# An antibody Fv against an Fkbp12-like isomerase from Veneridae

A tyrosine stood on a strand of the target, in a site it shared with a tryptophan, aliphatic side chains and several charged residues. The target was an Fkbp12-like peptidyl-prolyl cis-trans isomerase from Veneridae, possibly one domain of it, and the binder was an antibody Fv. All structures and binding outcomes here came from computation, not experiment.

Target sequence: MNWSICLIIAVFIWNVDCQTRPVRKYKVKENPSGAKPQSGDRVIVHYTGNLKGVNNTIGTKFDSSRDRNDPFRFTLFKGEVISGWDIAVNSMRVGDRAWFDIPSDLAYGPNGSPPAIPRNADLLFDIELLGIEPRPAPNQASAQNGLL

Starting binder: VH: DVQLQESGPSLVKPSQTLSLTCSVTGDSITDNLISWIRKFPGNRLEYMGYVDYDGNTLYNPSLKSRISITRDTSKNQYYLDLNSVTTEDTATYYCANEDFDYWGQGTLVTVSA VL: DIVLTQSPATLSVTPGNSVSLSCRASQSIDYSLHWYQQKSHESPRLLIKYVEFLESGIPSRFRGRGRGTRFRLSINSVETEDFGMYFCQQDSNDTYTFGGGTKLEIK

In silico complex, binder last:
Amino acid sequence: MNWSICLIIAVFIWNVDCQTRPVRKYKVKENPSGAKPQSGDRVIVHYTGNLKGVNNTIGTKFDSSRDRNDPFRFTLFKGEVISGWDIAVNSMRVGDRAWFDIPSDLAYGPNGSPPAIPRNADLLFDIELLGIEPRPAPNQASAQNGLL
Amino acid sequence: DVQLQESGPSLVKPSQTLSLTCSVTGDSITDNLISWIRKFPGNRLEYMGYVDYDGNTLYNPSLKSRISITRDTSKNQYYLDLNSVTTEDTATYYCANEDFDYWGQGTLVTVSA
Amino acid sequence: DIVLTQSPATLSVTPGNSVSLSCRASQSIDYSLHWYQQKSHESPRLLIKYVEFLESGIPSRFRGRGRGTRFRLSINSVETEDFGMYFCQQDSNDTYTFGGGTKLEIK
């Protein structure tokens, strides 16, 4: 059997590309009865982000919605956030809190986001999924489209 | 950096209330979640509880009938009251911040007649 | 509630050798396990958050691993400053408990 680094990475995440490191999830709090978000849902989160140093060292905090006491809202899988966030929040239910290790390829990549995020920065995020804003129902949408 | 310091009596008689203060100082003073932890003779650590930014508390169930944690944000002081103490409450008492990366030096409280 | 059992209670080691300390949880806490060091006459010092993430300023000879109910703290090439007590602590689902500690002492 021919084992490679790609096969070891694929065991943790279904990504077979040797150039792409997976998002790794560290559960803190679980709510198994919580609603699961779907693509296109508008989600509400609290987060704290730190740069990741060498040897898993926790680096500088660069952002936190908790410090502002202002939850952050975005639409899942619509390009509003780094792709690592879409992957992370998609793995959660409302009421979950988890710590995520997000590789630079799924974050700000080779360019970073100066001044706070350097080039090729791996990131650590503490994310809490607070809620999902409801979408209009399909029957409601038909009524709203002028079927009077 | 944040600095925490416990203060209060070092000797308390049985059945009395143990009252301690945690004073918080530092470069960036904001509302804090402050926890109280104690270390018994024999090196066992026990988490006692916290008070958060909104004044909500969480207490160790083993202490829930005797403990009160309060705060005065205008003074950056956080208070521990433990009622009806016995000799089994003899311990070193610590306060710590939310991330547990800053701790006070600890204060030894002896409960003795 | 959640009991953390640390073993061994005492671990004697010659400086330069490597050691591994164990922490076992009575039920799954996933990754909600943290490690502290306490030297004589000092306050506890946070070493590692969430099993494997080193606090700023902690030497790379410290490493954590584990998930669920079984966790380990490794120290490669123990230095004289490393002797003291080591505690694991969990904060799963708004509960907070400490392990009984492992004393790391010079052989």

Numbering ran sequentially along each chain, without an antibody scheme. The starting design bound mainly through its light chain, with CDR-L2 lying against target Y26, N56, I58 and W99. Each trial was made from, and compared with, the best design so far, called the parent sequence.

## Trial 1: light-chain F53Y and S92D

The complex with light-chain F53Y and S92D was predicted to be tighter than with the parent sequence. Light-chain F53 had packed against target Y26, N56, I58, W99 and L124. Tyrosine kept that packing, and its hydroxyl allowed hydrogen bonds to target Y26 and D101. In CDR-L3, S92 had only grazed target V28, whereas D92 formed a salt bridge with target K27. Either change could have helped, and both were carried forward.

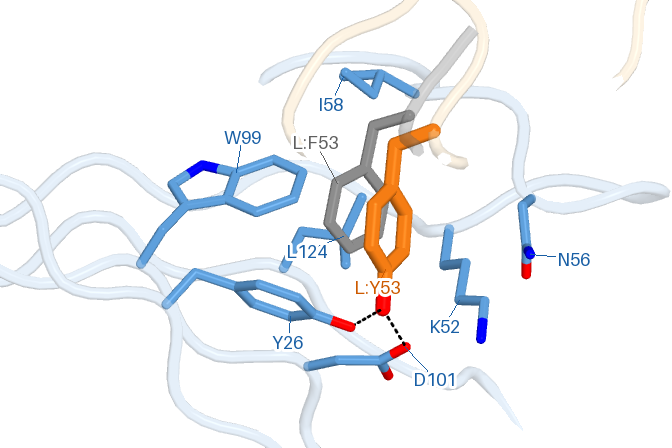
Light-chain F53Y near target Y26, W99 and D101, with the old side chain gray, the new one orange and target residues blue. Throughout, dashed lines are the polar contacts of just the one model drawn; only those that persist from model to model count as bonds in the text.

## Trial 2: light-chain E52Y and L54T

Light-chain E52Y and L54T produced much looser predicted binding than the parent sequence. Light-chain E52 had made a salt bridge with target R24 and a hydrogen bond to target Y26; the uncharged tyrosine made neither. T54 preserved the backbone hydrogen bonds to target N56 and I58, though light-chain S60 left target N55. The lost charge pair seemed the likeliest cause. Neither change was kept.

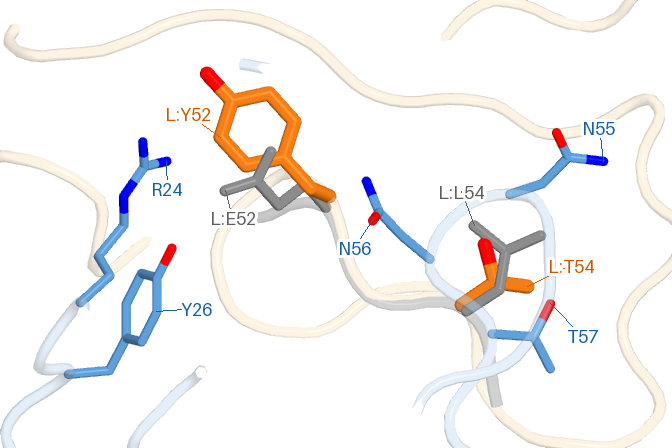
Light-chain E52Y and L54T beside target R24, Y26 and N56.

## Trial 3: light-chain Y53L and L54E

Predicted affinity decreased following light-chain Y53L and L54E. Leucine at 53 still touched target Y26, I58 and L124, but it could not hydrogen-bond and no longer reached N56, W99 or D101. Light-chain E54 retained the backbone pairing, which suggested that the missing ring and hydroxyl mattered more. The parent sequence stayed.

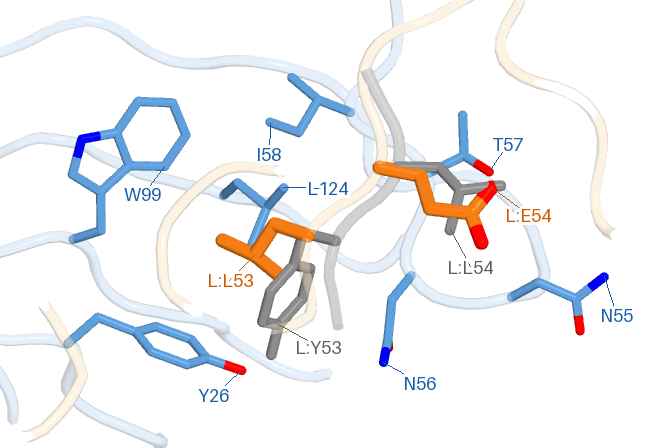
Light-chain Y53L and L54E among target Y26, N56, I58 and W99.

## Trial 4: light-chain Y31K and Y50H

The complex bearing light-chain Y31K and Y50H was likely to be far looser than the parent's. Like the tyrosines before them, K31 in CDR-L1 packed against target Y26, and H50 in CDR-L2 against target Y26 and W99. The pose shifted, however. A flexible lysine and a smaller, more polar ring may have fitted this aromatic surface less well. Both were discarded.

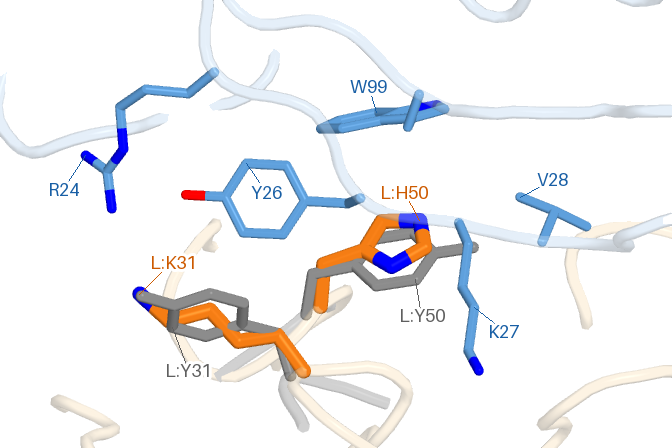
Light-chain Y31K and Y50H near target R24, Y26 and W99.

## Trial 5: light-chain Y53W and L54I

Light-chain Y53W and L54I loosened predicted binding. Tryptophan retained the tyrosine's packing and even reached target K52, but lost the hydrogen bond to target D101. Light-chain I54 held the backbone pairing, while framework K49 came off target I58. Extra bulk apparently did not make up for these losses, and the changes were dropped.

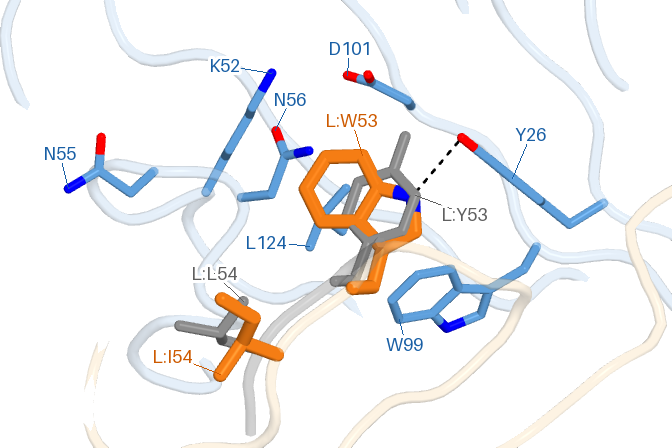
Light-chain Y53W and L54I with target Y26, K52, W99 and D101.

## Trial 6: light-chain D30N and Y31Q

Expected affinity fell after light-chain D30N and Y31Q. Light-chain D30 had brushed target K27, and N30 had no lasting contact. Q31 still lay against target Y26, but without a ring. Weaker packing or the loss of negative charge near a lysine could each have contributed. The parent sequence was retained.

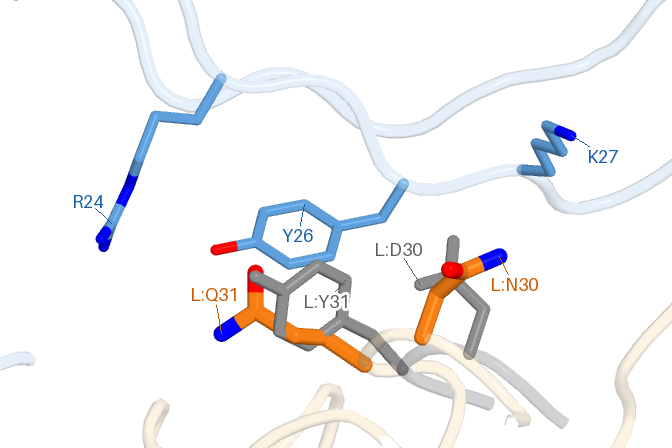
Light-chain D30N and Y31Q next to target R24, Y26 and K27.

## Trial 7: light-chain Y50D and D92P

With light-chain Y50D and D92P, the complex was predicted to be far looser. The variant could not be placed reliably, so its contacts were unknown. It had given up the ring that packed against target Y26 and W99 and the carboxylate that paired with target K27, both plausible costs. Neither change went forward.

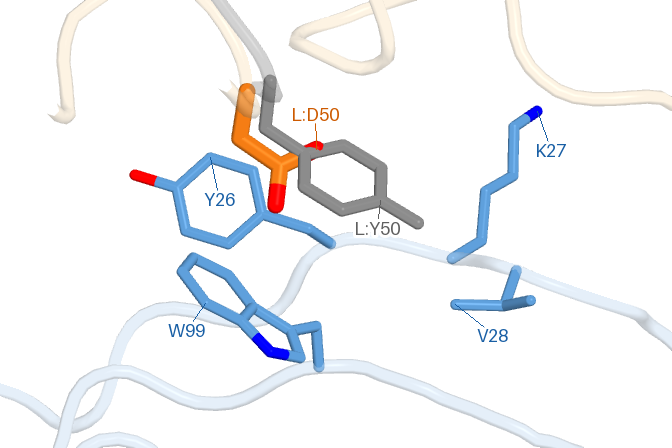
Light-chain Y50D, laid onto the earlier design's pose, with target Y26, V28 and W99.

## Trial 8: heavy-chain Y53K and light-chain N93S

Heavy-chain Y53K and light-chain N93S gave tighter predicted binding than the parent sequence. Heavy-chain position 53, in CDR-H2, had no stable target contact with either side chain, and light-chain S93 lost the faint touch of N93 on target E30. Light-chain Y50 gained a hydrogen bond to the target K27 backbone, but contacts at the changed positions did not explain the result. Both changes entered the parent sequence.

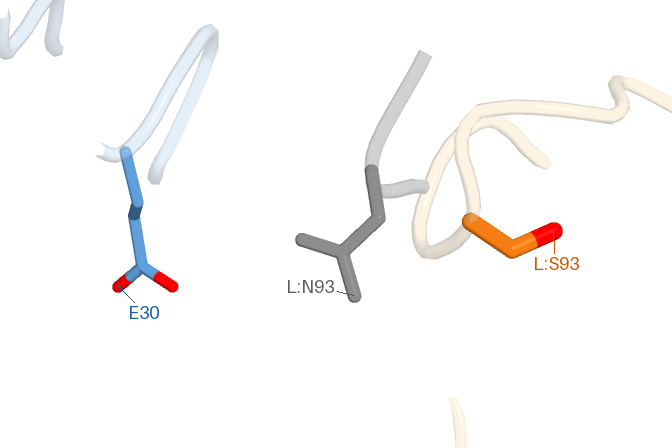
Light-chain N93S and target E30.

## Trial 9: light-chain Y50I and Y53H

Computed affinity dropped sharply following light-chain Y50I and Y53H, and no dependable pose emerged. Both tyrosines had packed against target Y26 and W99 and supplied hydrogen bonds. A branched aliphatic group and a shorter ring probably could not replace them together. The changes were set aside.

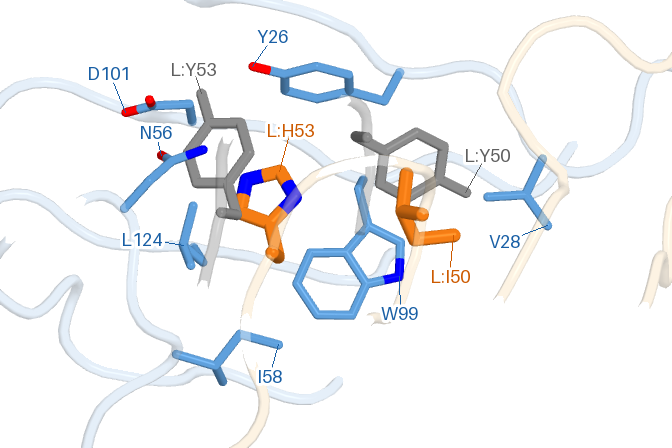
Light-chain Y50I and Y53H with target Y26, I58, W99 and D101.

## Trial 10: heavy-chain E98R and light-chain D92G

The complex carrying heavy-chain E98R and light-chain D92G was likely to be looser than the parent's. Heavy-chain E98, in CDR-H3, had formed a salt bridge with target R97; arginine still packed there but brought like charges together. Light-chain G92 lost the salt bridge and backbone hydrogen bond that D92 had made with target K27. Both acids appeared useful, though their effects could not be separated, and both stayed.

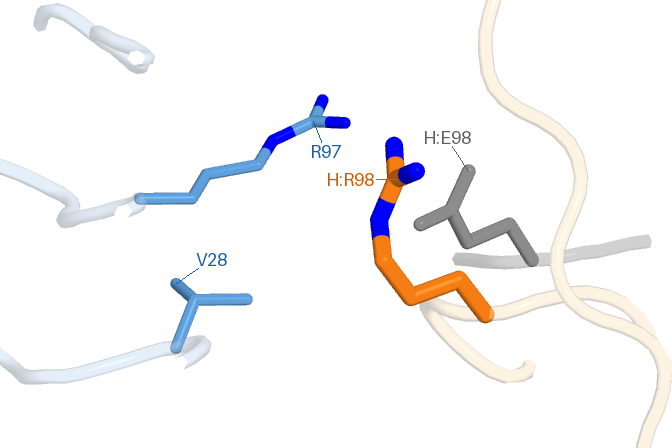
Heavy-chain E98R near target V28 and R97.

## Trial 11: light-chain S32N and N93S's successor, S93T

Light-chain S32N and S93T tightened predicted binding. In the parent sequence, light-chain S32 made only glancing contact with target K27. The longer asparagine hydrogen-bonded to that residue's backbone, as serine had in the starting model. Neither S93 nor T93 held a target contact, so N32 offered the more visible explanation, although it was not tested alone. Both changes were adopted.

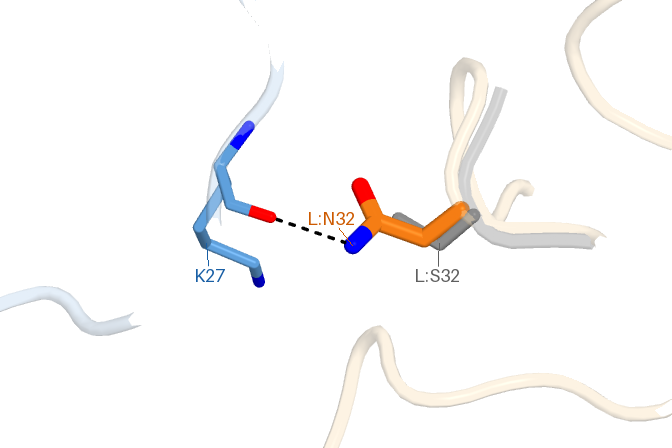
Light-chain S32N beside target K27.

## Trial 12: light-chain Y31R and S56A

Modelled affinity declined after light-chain Y31R and S56A. Arginine packed against target Y26, as tyrosine had, but placed a positive charge close to target R24. Light-chain position 56 only skimmed target T57 and I58 either way. Repulsion may have added to the cost of losing the ring, despite a hydrogen bond gained between light-chain E52 and target N56. The parent sequence stood.

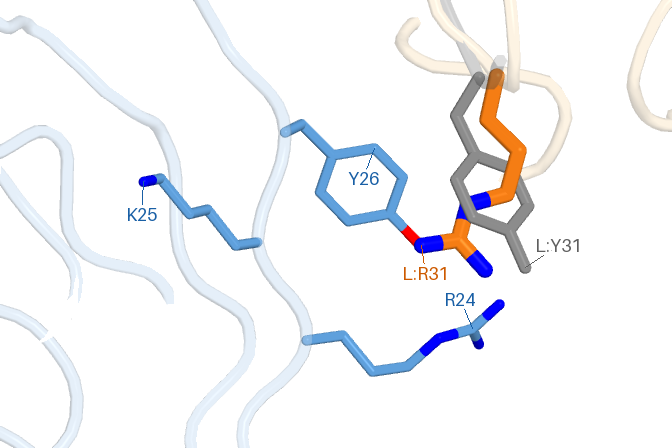
Light-chain Y31R near target R24, K25 and Y26.

## Trial 13: light-chain Y31Q and Y50Q

The complex with light-chain Y31Q and Y50Q was predicted to be much looser. The glutamines touched the same target residues as the tyrosines, Y26 and W99, while light-chain D92 lost its backbone hydrogen bond to target K27. Y31Q had been part of a milder loss in trial 6, on an earlier parent, hinting that the ring at 50 mattered greatly. Neither change was kept.

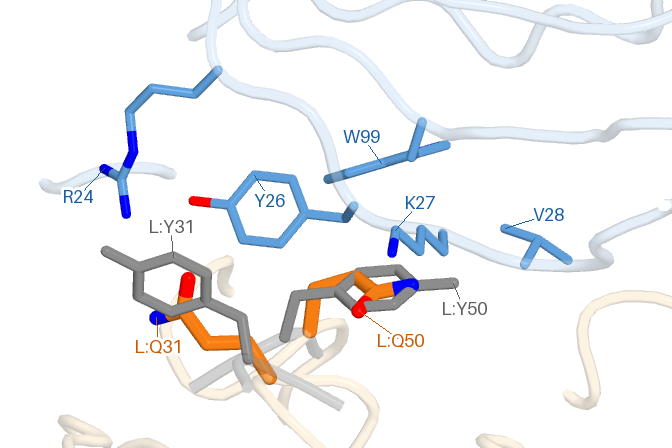
Light-chain Y31Q and Y50Q against target Y26, K27 and W99.

## Trial 14: light-chain N32T and L54E

Light-chain N32T and L54E produced far looser predicted binding, with no trustworthy pose. N32 had hydrogen-bonded to the backbone of target K27, and L54 to those of target N56 and I58. E54 had permitted that pairing in trial 3, so the shorter, branched T32 was a suspect, but the cause remained unresolved. Both changes were rejected.

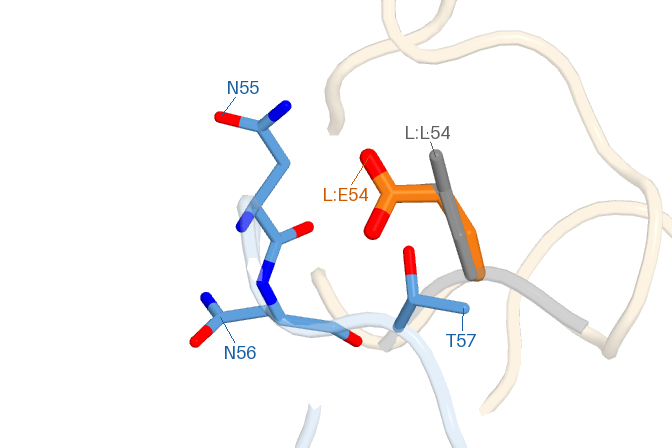
Light-chain L54E, laid onto the earlier design's pose, with target N55, N56 and T57.

## Trial 15: light-chain Y50A and Y53M

Predicted affinity decreased steeply following light-chain Y50A and Y53M, and the binder's position was again uncertain. Alanine and methionine removed both rings from target Y26 and W99, along with the hydroxyl that had bonded to target D101. Hydrophobic character alone seemed insufficient, and the parent sequence remained.

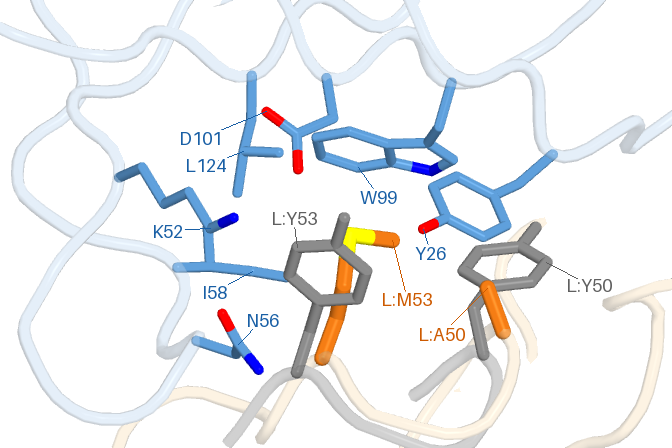
Light-chain Y50A and Y53M among target Y26, I58, W99 and D101.

## The final design

The best design came from trial 11. It differed from the start by heavy-chain Y53K and light-chain S32N, F53Y, S92D and N93T, and was predicted to bind far more tightly, with a confidently modelled interface.

Final binder: VH: DVQLQESGPSLVKPSQTLSLTCSVTGDSITDNLISWIRKFPGNRLEYMGYVDKDGNTLYNPSLKSRISITRDTSKNQYYLDLNSVTTEDTATYYCANEDFDYWGQGTLVTVSA VL: DIVLTQSPATLSVTPGNSVSLSCRASQSIDYNLHWYQQKSHESPRLLIKYVEYLESGIPSRFRGRGRGTRFRLSINSVETEDFGMYFCQQDDTDTYTFGGGTKLEIK

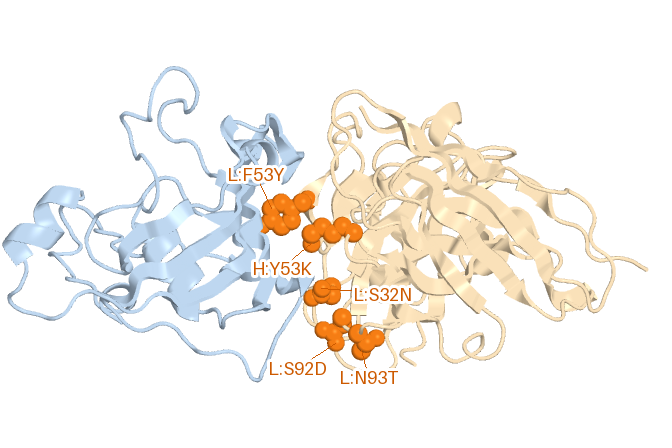
The whole final complex, with the target pale blue, the binder pale orange and side chains that differ from the start as orange spheres.

## What this target wanted from a binder

The predictions favored tyrosines at light-chain 31, 50 and 53 around target Y26, with the latter two also covering W99 and Y53 bonding to D101. They favored acids facing the target's basic residues: light-chain E52 at R24, light-chain D92 at K27 and heavy-chain E98 at R97. Light-chain N32 bonded to the target K27 backbone, and light-chain K49 packed against target I58. Light-chain 54 paired with target N56 and I58 through its backbone, and no variant that replaced its leucine improved on the parent.

The predictions disfavored removing those acids, placing positive charge near target R24 or R97, and swapping the tyrosines for smaller or non-aromatic side chains, or for tryptophan at light-chain 53. Every variant lacking light-chain Y50 fared far worse. Because all changes were made in pairs, these preferences for single positions remained inferences.